Biochemist: The target is a Marinospirillum protein containing a pyridoxamine 5'-phosphate oxidase N-terminal domain: MTQQPDLETVKADYLAFIQAGRACMLATTSPEGLPEASYAPCFYHQGSFYIFVSELASHTRNLLQNPHASLLLTESQPRNLFACKRATLQVLTQPLDRNSTLTEDILNQMQEHLGDTLALLKQLQDFHLIQLQPQKASYVTGFGKAFELQGQDLKEIAHIRPG

The starting minibinder is: HLSKNEIFKQLFEFAVSYQKEKLKETGDLEKALEIFVDSMYYLSLGFDDVNIDVEKYVEKGKEILSQ

Modelled complex:
């Protein structure tokens, strides 16, 4: 029987988990309505995720035609496969203006977080910065420890309990 | 118009050229190789729908940069 966790502590743990994340699995929808799973290095900043992706990639085309997506972030080396620490988010996406000061600032911070490979990628005109705005999140920290985050800035957190 | 294979080859050539310049500026071969390799694998993710021998490009680029 699981005791009710301190929701403030769980929320802080969630924020630390997603802020430390360096990559996500992305679920997008093709023009034919089919699901597609893909991968991108990602950066969480001030309530949103950002990916820097090639216009040649199918997930980029999918997002331009259907901005609804899901993100999955997992711990990289789970000790228990059945209790892998993870966050699943529903997001709305939009490409950002390549020439804006906002884009420049975010890319510079992405380079600091993800590494100097970004410096090379920023030179490629085929790459675009896409903002992914969380609408809702599920956060699992262990067996019987599942939480839902929702509302403005995902401020509302609740324990998901059987029964 | 270029095929995806031709586009990837152009990306490879750019990545090698970029790291050659950085290597001249820094003298840091290990860093140049690390960034080059990371870049090639990340760029390859946009080419899942074609058959590209990414490892062949990676080995060729490492050879060029190490000269």
């Amino acid at each position: 029987m699981t005791q009710q966790p301190d929701l403030e502590t769980v929320k802080a743990d969630y924020l630390a988990f997603i802020q430390a994340g360096r990559a996500c699995m992305l679920a997008t929808t093709s023009p034919e309505g089919l699901p597609e799973a893909s991968y991108a290095p990602c950066f969480y900043h001030q309530g949103s995720f950002y990916i820097f992706v090639s216009e040649l990639a199918s997930h980029t085309r999918n997002l331009l035609q259907n901005p609804h997506a899901s993100l999955l972030l997992t711990e990289s080396q789970p000790r228990n496969l059945f209790a892998c620490k993870r966050a699943t988010l529903q997001v709305l996406t939009q490409p950002l203006d390549r020439n804006s000061t906002l884009t420049e600032d975010i890319l510079n911070q992405m380079q600091e977080h993800l590494g100097d490979t970004l410096a090379l990628l920023k030179q490629l005109q085929d790459f675009h910065l896409i903002q992914l705005q969380p609408q809702k999140a599920s956060y699992v920290t262990g067996f019987g420890k599942a939480f839902e985050l929702q509302g403005q800035d995902l401020k509302e957190i609740a324990h998901i309990r059987p029964g | 118009h270029l095929s995806k294979n031709e586009i990837f080859k152009q990306l490879f050539e750019f990545a090698v050229s970029y790291q050659k310049e950085k290597l001249k500026e820094t003298g840091d071969l290990e860093k140049a190789l690390e960034i080059f390799v990371d870049s090639m694998y990340y760029l390859s993710l946009g080419f899942d729908d074609v058959n590209i021998d990414v490892e062949k490009y990676v080995e060729k680029g490492k050879e060029i940069l190490s000269q």

Where do they meet?

Structural biologist: Two binder helices cover a largely hydrophobic target patch that includes Pro41, Leu56, Leu120, Leu121, Leu124 and Phe127. Every structure and outcome here is computed, with no laboratory measurement.

Biochemist: Binder Lys4 hydrogen-bonds to the target's Leu56 backbone. Binder Tyr42 does so to Phe52, and packs against Pro41, Leu121 and Phe127. Keep or drop p.Lys4Tyr with p.Tyr42Val?

Structural biologist: Drop it; predicted binding collapses, leaving no reliable pose. Valine probably cannot fill the tyrosine's pocket, though either mutation could be responsible.

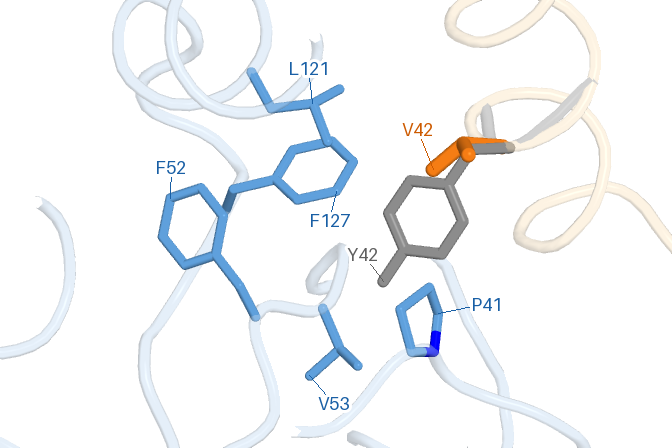
p.Tyr42Val overlaid on the starting pose near target Pro41, Phe52 and Phe127, with the old side chain gray, the new orange and target residues blue. Throughout, dashed lines are the polar contacts of just the one model drawn; the description keeps to bonds found in a majority of the models.

Biochemist: Binder Phe14 touches target Leu120, Gln123 and Leu124. How does p.Phe14Leu with p.Tyr42Asn fare?

Structural biologist: Far worse in the prediction, again without a credible pose. Losing two aromatic rings plausibly removes too much packing.

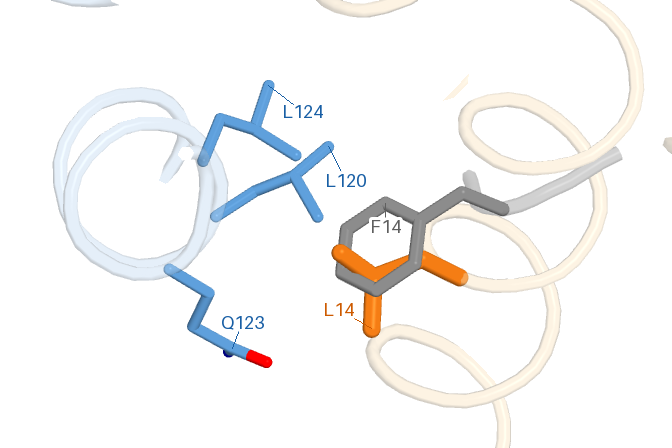
p.Phe14Leu beside target Leu120, Gln123 and Leu124.

Biochemist: Binder Gly46 only grazes target Leu56 and Ala57. Might p.Tyr42Trp with p.Gly46Gln bind more poorly?

Structural biologist: No; predicted binding is far better, making this the baseline. Trp42 loses the Phe52 bond but reaches target Leu114, Thr117 and Leu118. Gln46 packs against Phe127 and bonds to the Ser54 and Ala57 backbones, while binder Asp48 gains bonds to Ser58. That network may explain the gain.

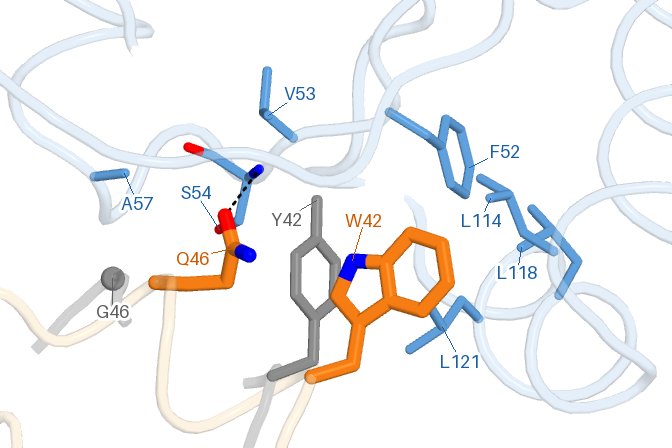
p.Tyr42Trp and p.Gly46Gln among target Ser54, Ala57, Leu114 and Leu118.

Biochemist: Binder Leu11 touches target Leu124; binder Glu25 has no lasting contact. Would you keep p.Leu11Arg with p.Glu25Asn?

Structural biologist: Yes; predicted binding improves, and both carry forward. Arg11 preserves the packing and adds a salt bridge to target Asp126, the likely benefit, since Asn25 stays clear.

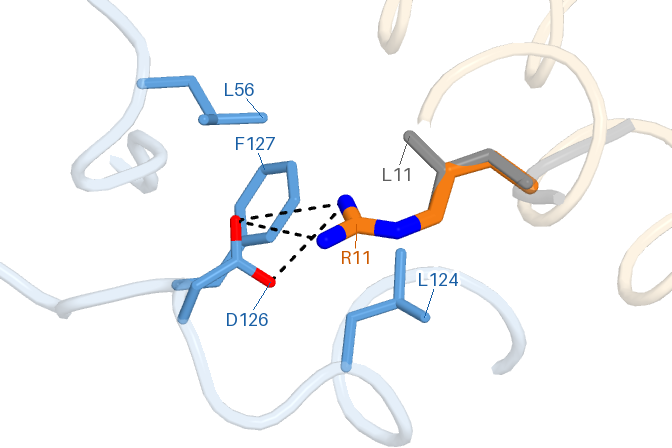
p.Leu11Arg near target Leu124 and Asp126.

Biochemist: Binder Ile35 rests on target Asp116, and binder Leu45 on Tyr39 and Pro41. How does p.Ile35Leu with p.Leu45Lys compare?

Structural biologist: Far worse computationally, with no dependable pose. Lysine's charge may suit that nonpolar spot badly, but the mutations aren't separated.

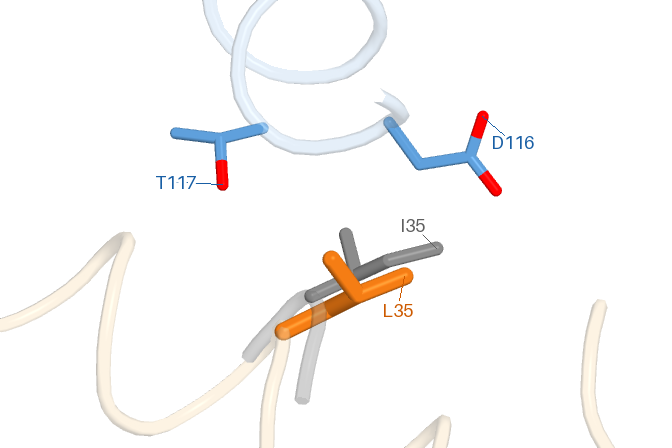
p.Ile35Leu beside target Asp116 and Thr117.

Biochemist: At those same Arg11 and Leu45 contacts, might p.Arg11Asn with p.Leu45Ile weaken binding?

Structural biologist: Yes, poorer binding is expected. Ile45 keeps leucine's partners, but Asn11 offers target Asp126 only a hydrogen bond, and the binder's bonds to Ala57 and Ser58 disappear. Either loss could matter.

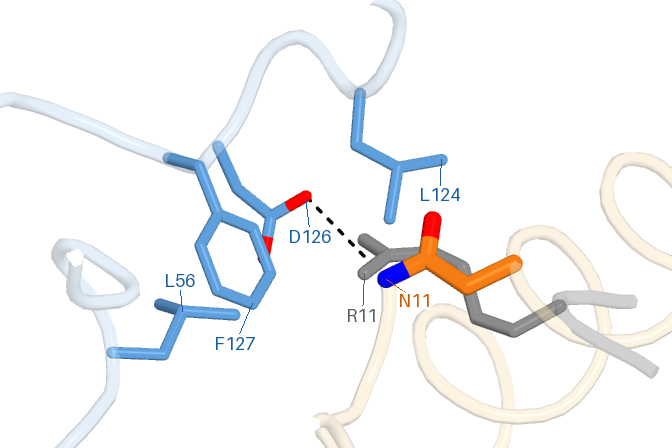
p.Arg11Asn near target Leu124 and Asp126.

Biochemist: Binder Tyr18 touches target Leu120; binder Leu43 touches Leu121 and Phe127. Keep p.Tyr18Trp with p.Leu43Trp?

Structural biologist: Drop it; predicted binding suffers badly. Trp18 adds target Ala119, while Trp43 trades Leu121 for Leu120 and Leu124, perhaps too bulky for leucine's place.

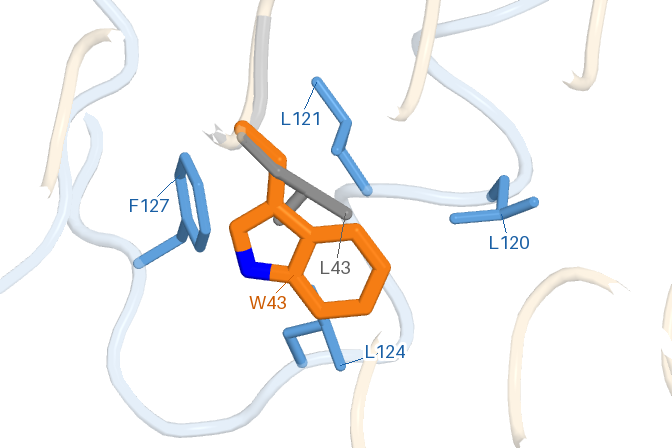
p.Leu43Trp among target Leu120, Leu121, Leu124 and Phe127.

Biochemist: Binder Lys4 now lies near the target's like-charged Arg61, and binder Asp38 touches Thr117. How does p.Lys4Asn with p.Asp38Glu do?

Structural biologist: It's predicted to do worse. Asn4 loses contact, Glu38 hydrogen-bonds to Thr117, and binder Asp48 pairs with Arg61. These look mostly favorable, so the contacts leave the decline unexplained.

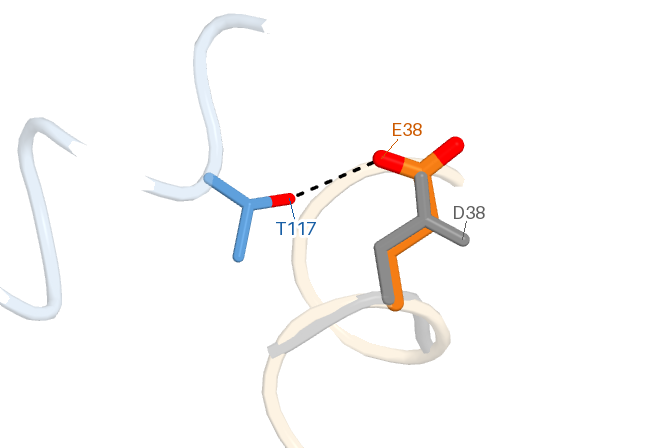
p.Asp38Glu beside target Thr117.

Biochemist: Binder Ala15 brushes target Leu120, and Ile35 still meets Asp116. Should p.Ala15Ser with p.Ile35Val bind more poorly?

Structural biologist: No; predicted binding is similar, and the baseline stands. Both residues keep their partners, suggesting that small changes are tolerated here.

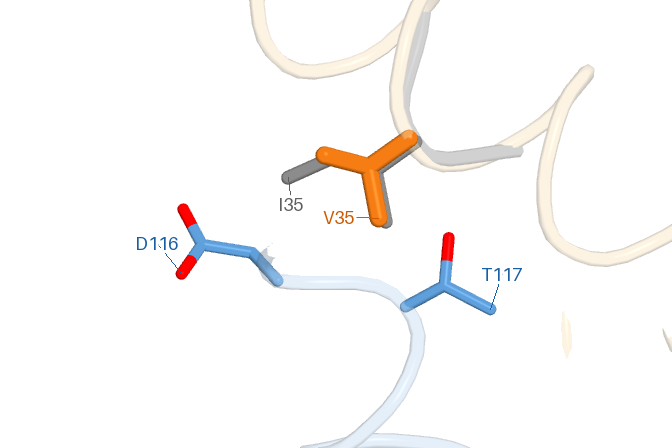
p.Ile35Val beside target Asp116 and Thr117.

Biochemist: Returning to Ala15 and Leu43, would you keep p.Ala15Tyr with p.Leu43Ile?

Structural biologist: No; modelled binding falls sharply. Tyr15 bonds to the target's Leu120 and Leu121 backbones, but Ile43 loses Phe127, and binder Ile7, Phe14 and Ser39 each lose a contact. The large ring may wedge the surfaces apart, or isoleucine may fit poorly.

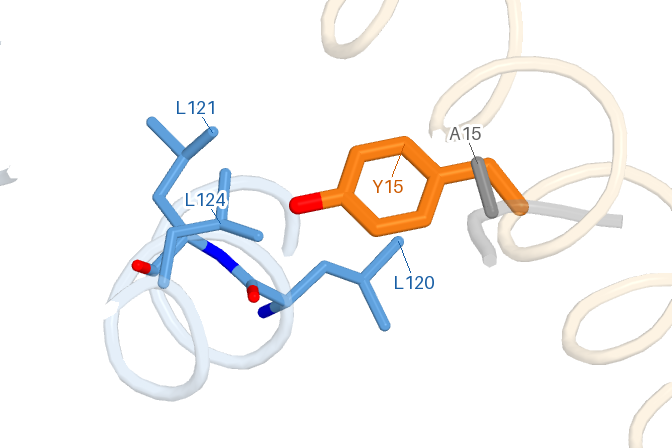
p.Ala15Tyr near target Leu120, Leu121 and Leu124.

Biochemist: Binder Trp42 contacts target Pro41, Leu114, Leu118 and Leu121; binder Phe47 contacts Leu56. How does p.Trp42Phe with p.Phe47Tyr fare?

Structural biologist: Far worse, by prediction. Tyr47 retains Leu56. Phe42 packs like the original tyrosine, but has neither its hydroxyl nor tryptophan's reach, a possible cause.

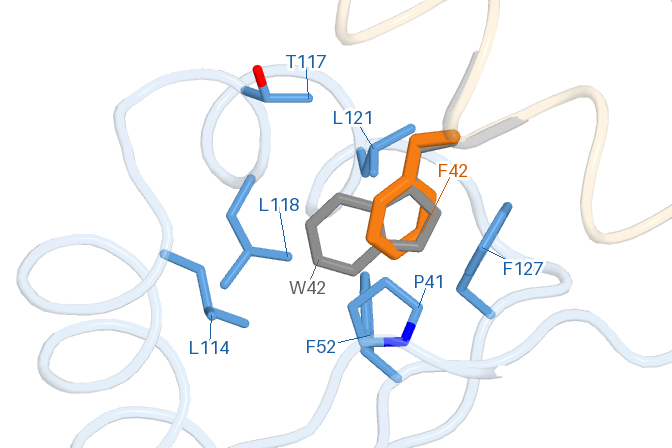
p.Trp42Phe among target Pro41, Leu114, Leu118, Leu121 and Phe127.

Biochemist: Binder Gln46 bonds to target Ser54 and Ala57, and binder Asp48 to Ser58. Might p.Gln46His with p.Asp48Leu bind more poorly?

Structural biologist: Yes, much poorer binding is expected. His46 keeps the Ser54 bond but not the Ala57 one, and Leu48 loses contact. The polar network seems important.

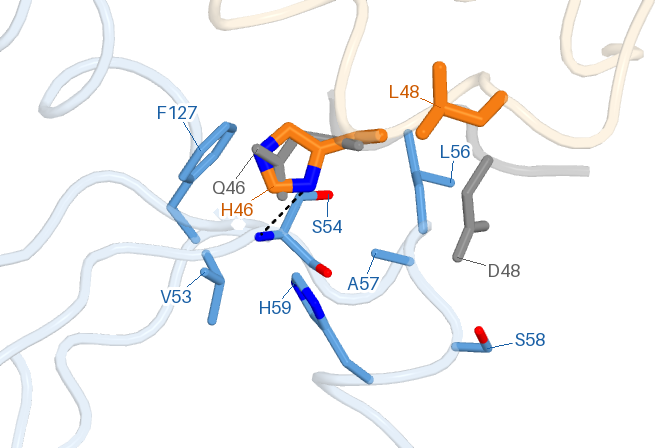
p.Gln46His and p.Asp48Leu near target Ser54, Ala57 and Ser58.

Biochemist: With Ile35 on target Asp116 and Trp42 in its pocket, keep or drop p.Ile35Val with p.Trp42Tyr?

Structural biologist: Keep it as the baseline; predicted binding improves. Tyr42 regains the target's Phe52 backbone, while binder Val35 and Ser39 engage Thr117. Valine looked neutral alongside Ser15, so tyrosine probably helps, which hints that Gln46 drove the earlier large gain.

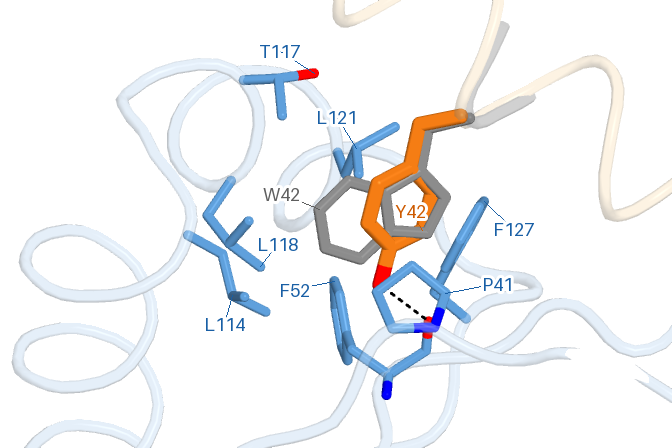
p.Trp42Tyr among target Pro41, Phe52, Leu121 and Phe127.

Biochemist: Binder Ser39 bonds to target Thr117 and touches Leu120; Asp48 holds Ala57 and Ser58. How does p.Ser39Glu with p.Asp48Ile compare?

Structural biologist: It's predicted to be far worse. Glu39 packs without the hydrogen bond, Ile48 disengages, and Gln46 loses its Ala57 bond. Again, a hydrophobic replacement probably undoes aspartate's anchoring.

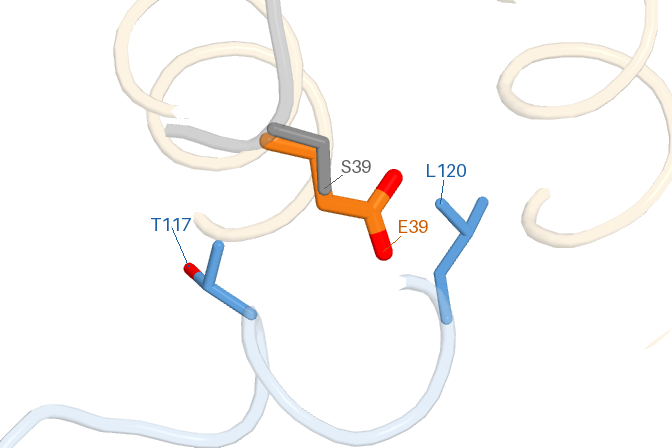
p.Ser39Glu beside target Thr117 and Leu120.

Biochemist: Binder Tyr42 and Gln46 both bond to target backbone and touch Phe127. Would p.Tyr42His with p.Gln46Leu weaken binding?

Structural biologist: Yes, greatly, in the model. His42 loses target Phe52 and Phe127; Leu46 packs but forms neither of glutamine's bonds. Packing alone appears insufficient.

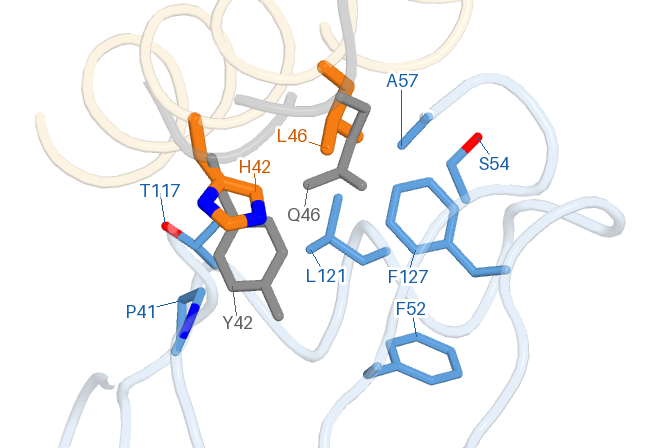
p.Tyr42His and p.Gln46Leu near target Phe52, Ser54, Ala57 and Phe127.

Biochemist: Binder Tyr18 touches target Leu120 and Gln123, while binder Gln19 skims Leu120. Keep p.Tyr18Trp with p.Gln19Phe?

Structural biologist: Either way; predicted binding hardly shifts, so the baseline stays. Trp18 swaps Gln123 for Ala119, and Phe19 remains peripheral. This tolerance points to Trp43 as the earlier problem.

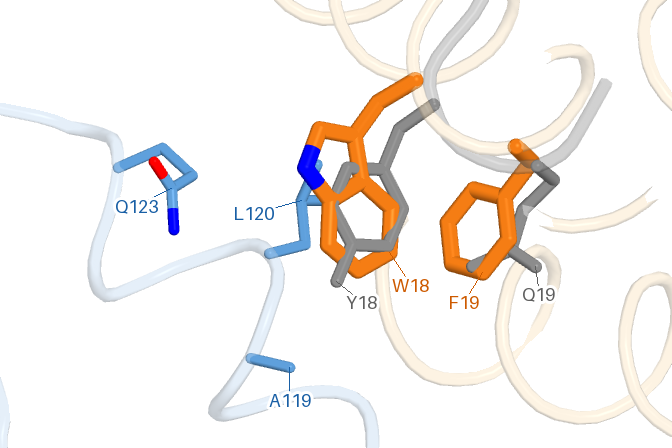
p.Tyr18Trp and p.Gln19Phe near target Ala119, Leu120 and Gln123.

Biochemist: Which design is best overall?

Structural biologist: The one carrying p.Leu11Arg, p.Glu25Asn, p.Ile35Val and p.Gly46Gln, predicted to bind far better than the start: HLSKNEIFKQRFEFAVSYQKEKLKNTGDLEKALEVFVDSMYYLSLQFDDVNIDVEKYVEKGKEILSQ

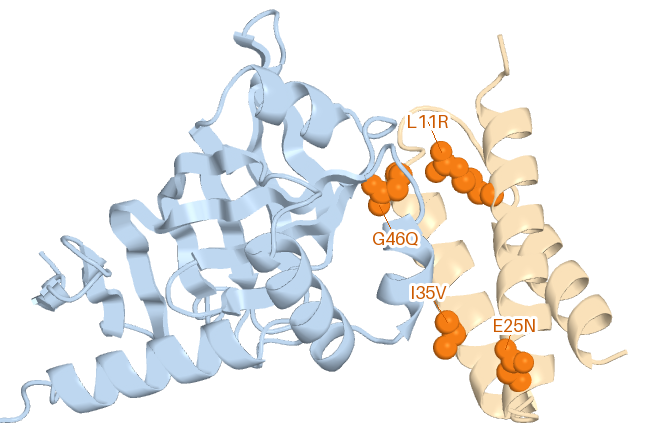
The final complex, with the target pale blue, the binder pale orange and side chains differing from the start as orange spheres.

Biochemist: So what does this target want?

Structural biologist: The predictions favor binder Tyr42, filling the target's Pro41, Leu121 and Phe127 pocket while bonding to Phe52, with tryptophan a workable alternative. They favor Gln46 and Asp48 hydrogen-bonding along target Ser54, Ala57 and Ser58, and Arg11 pairing with Asp126. Binder Phe14, Leu43 and Leu45 supply hydrophobic packing, and little Ser39 meets target Thr117.

Since mutations come in pairs, individual blame is tentative. Still, the predictions argue against smaller residues at binder position 42, hydrophobic ones at 46 or 48, bulk at 15 or 43, and charge at 39 or 45.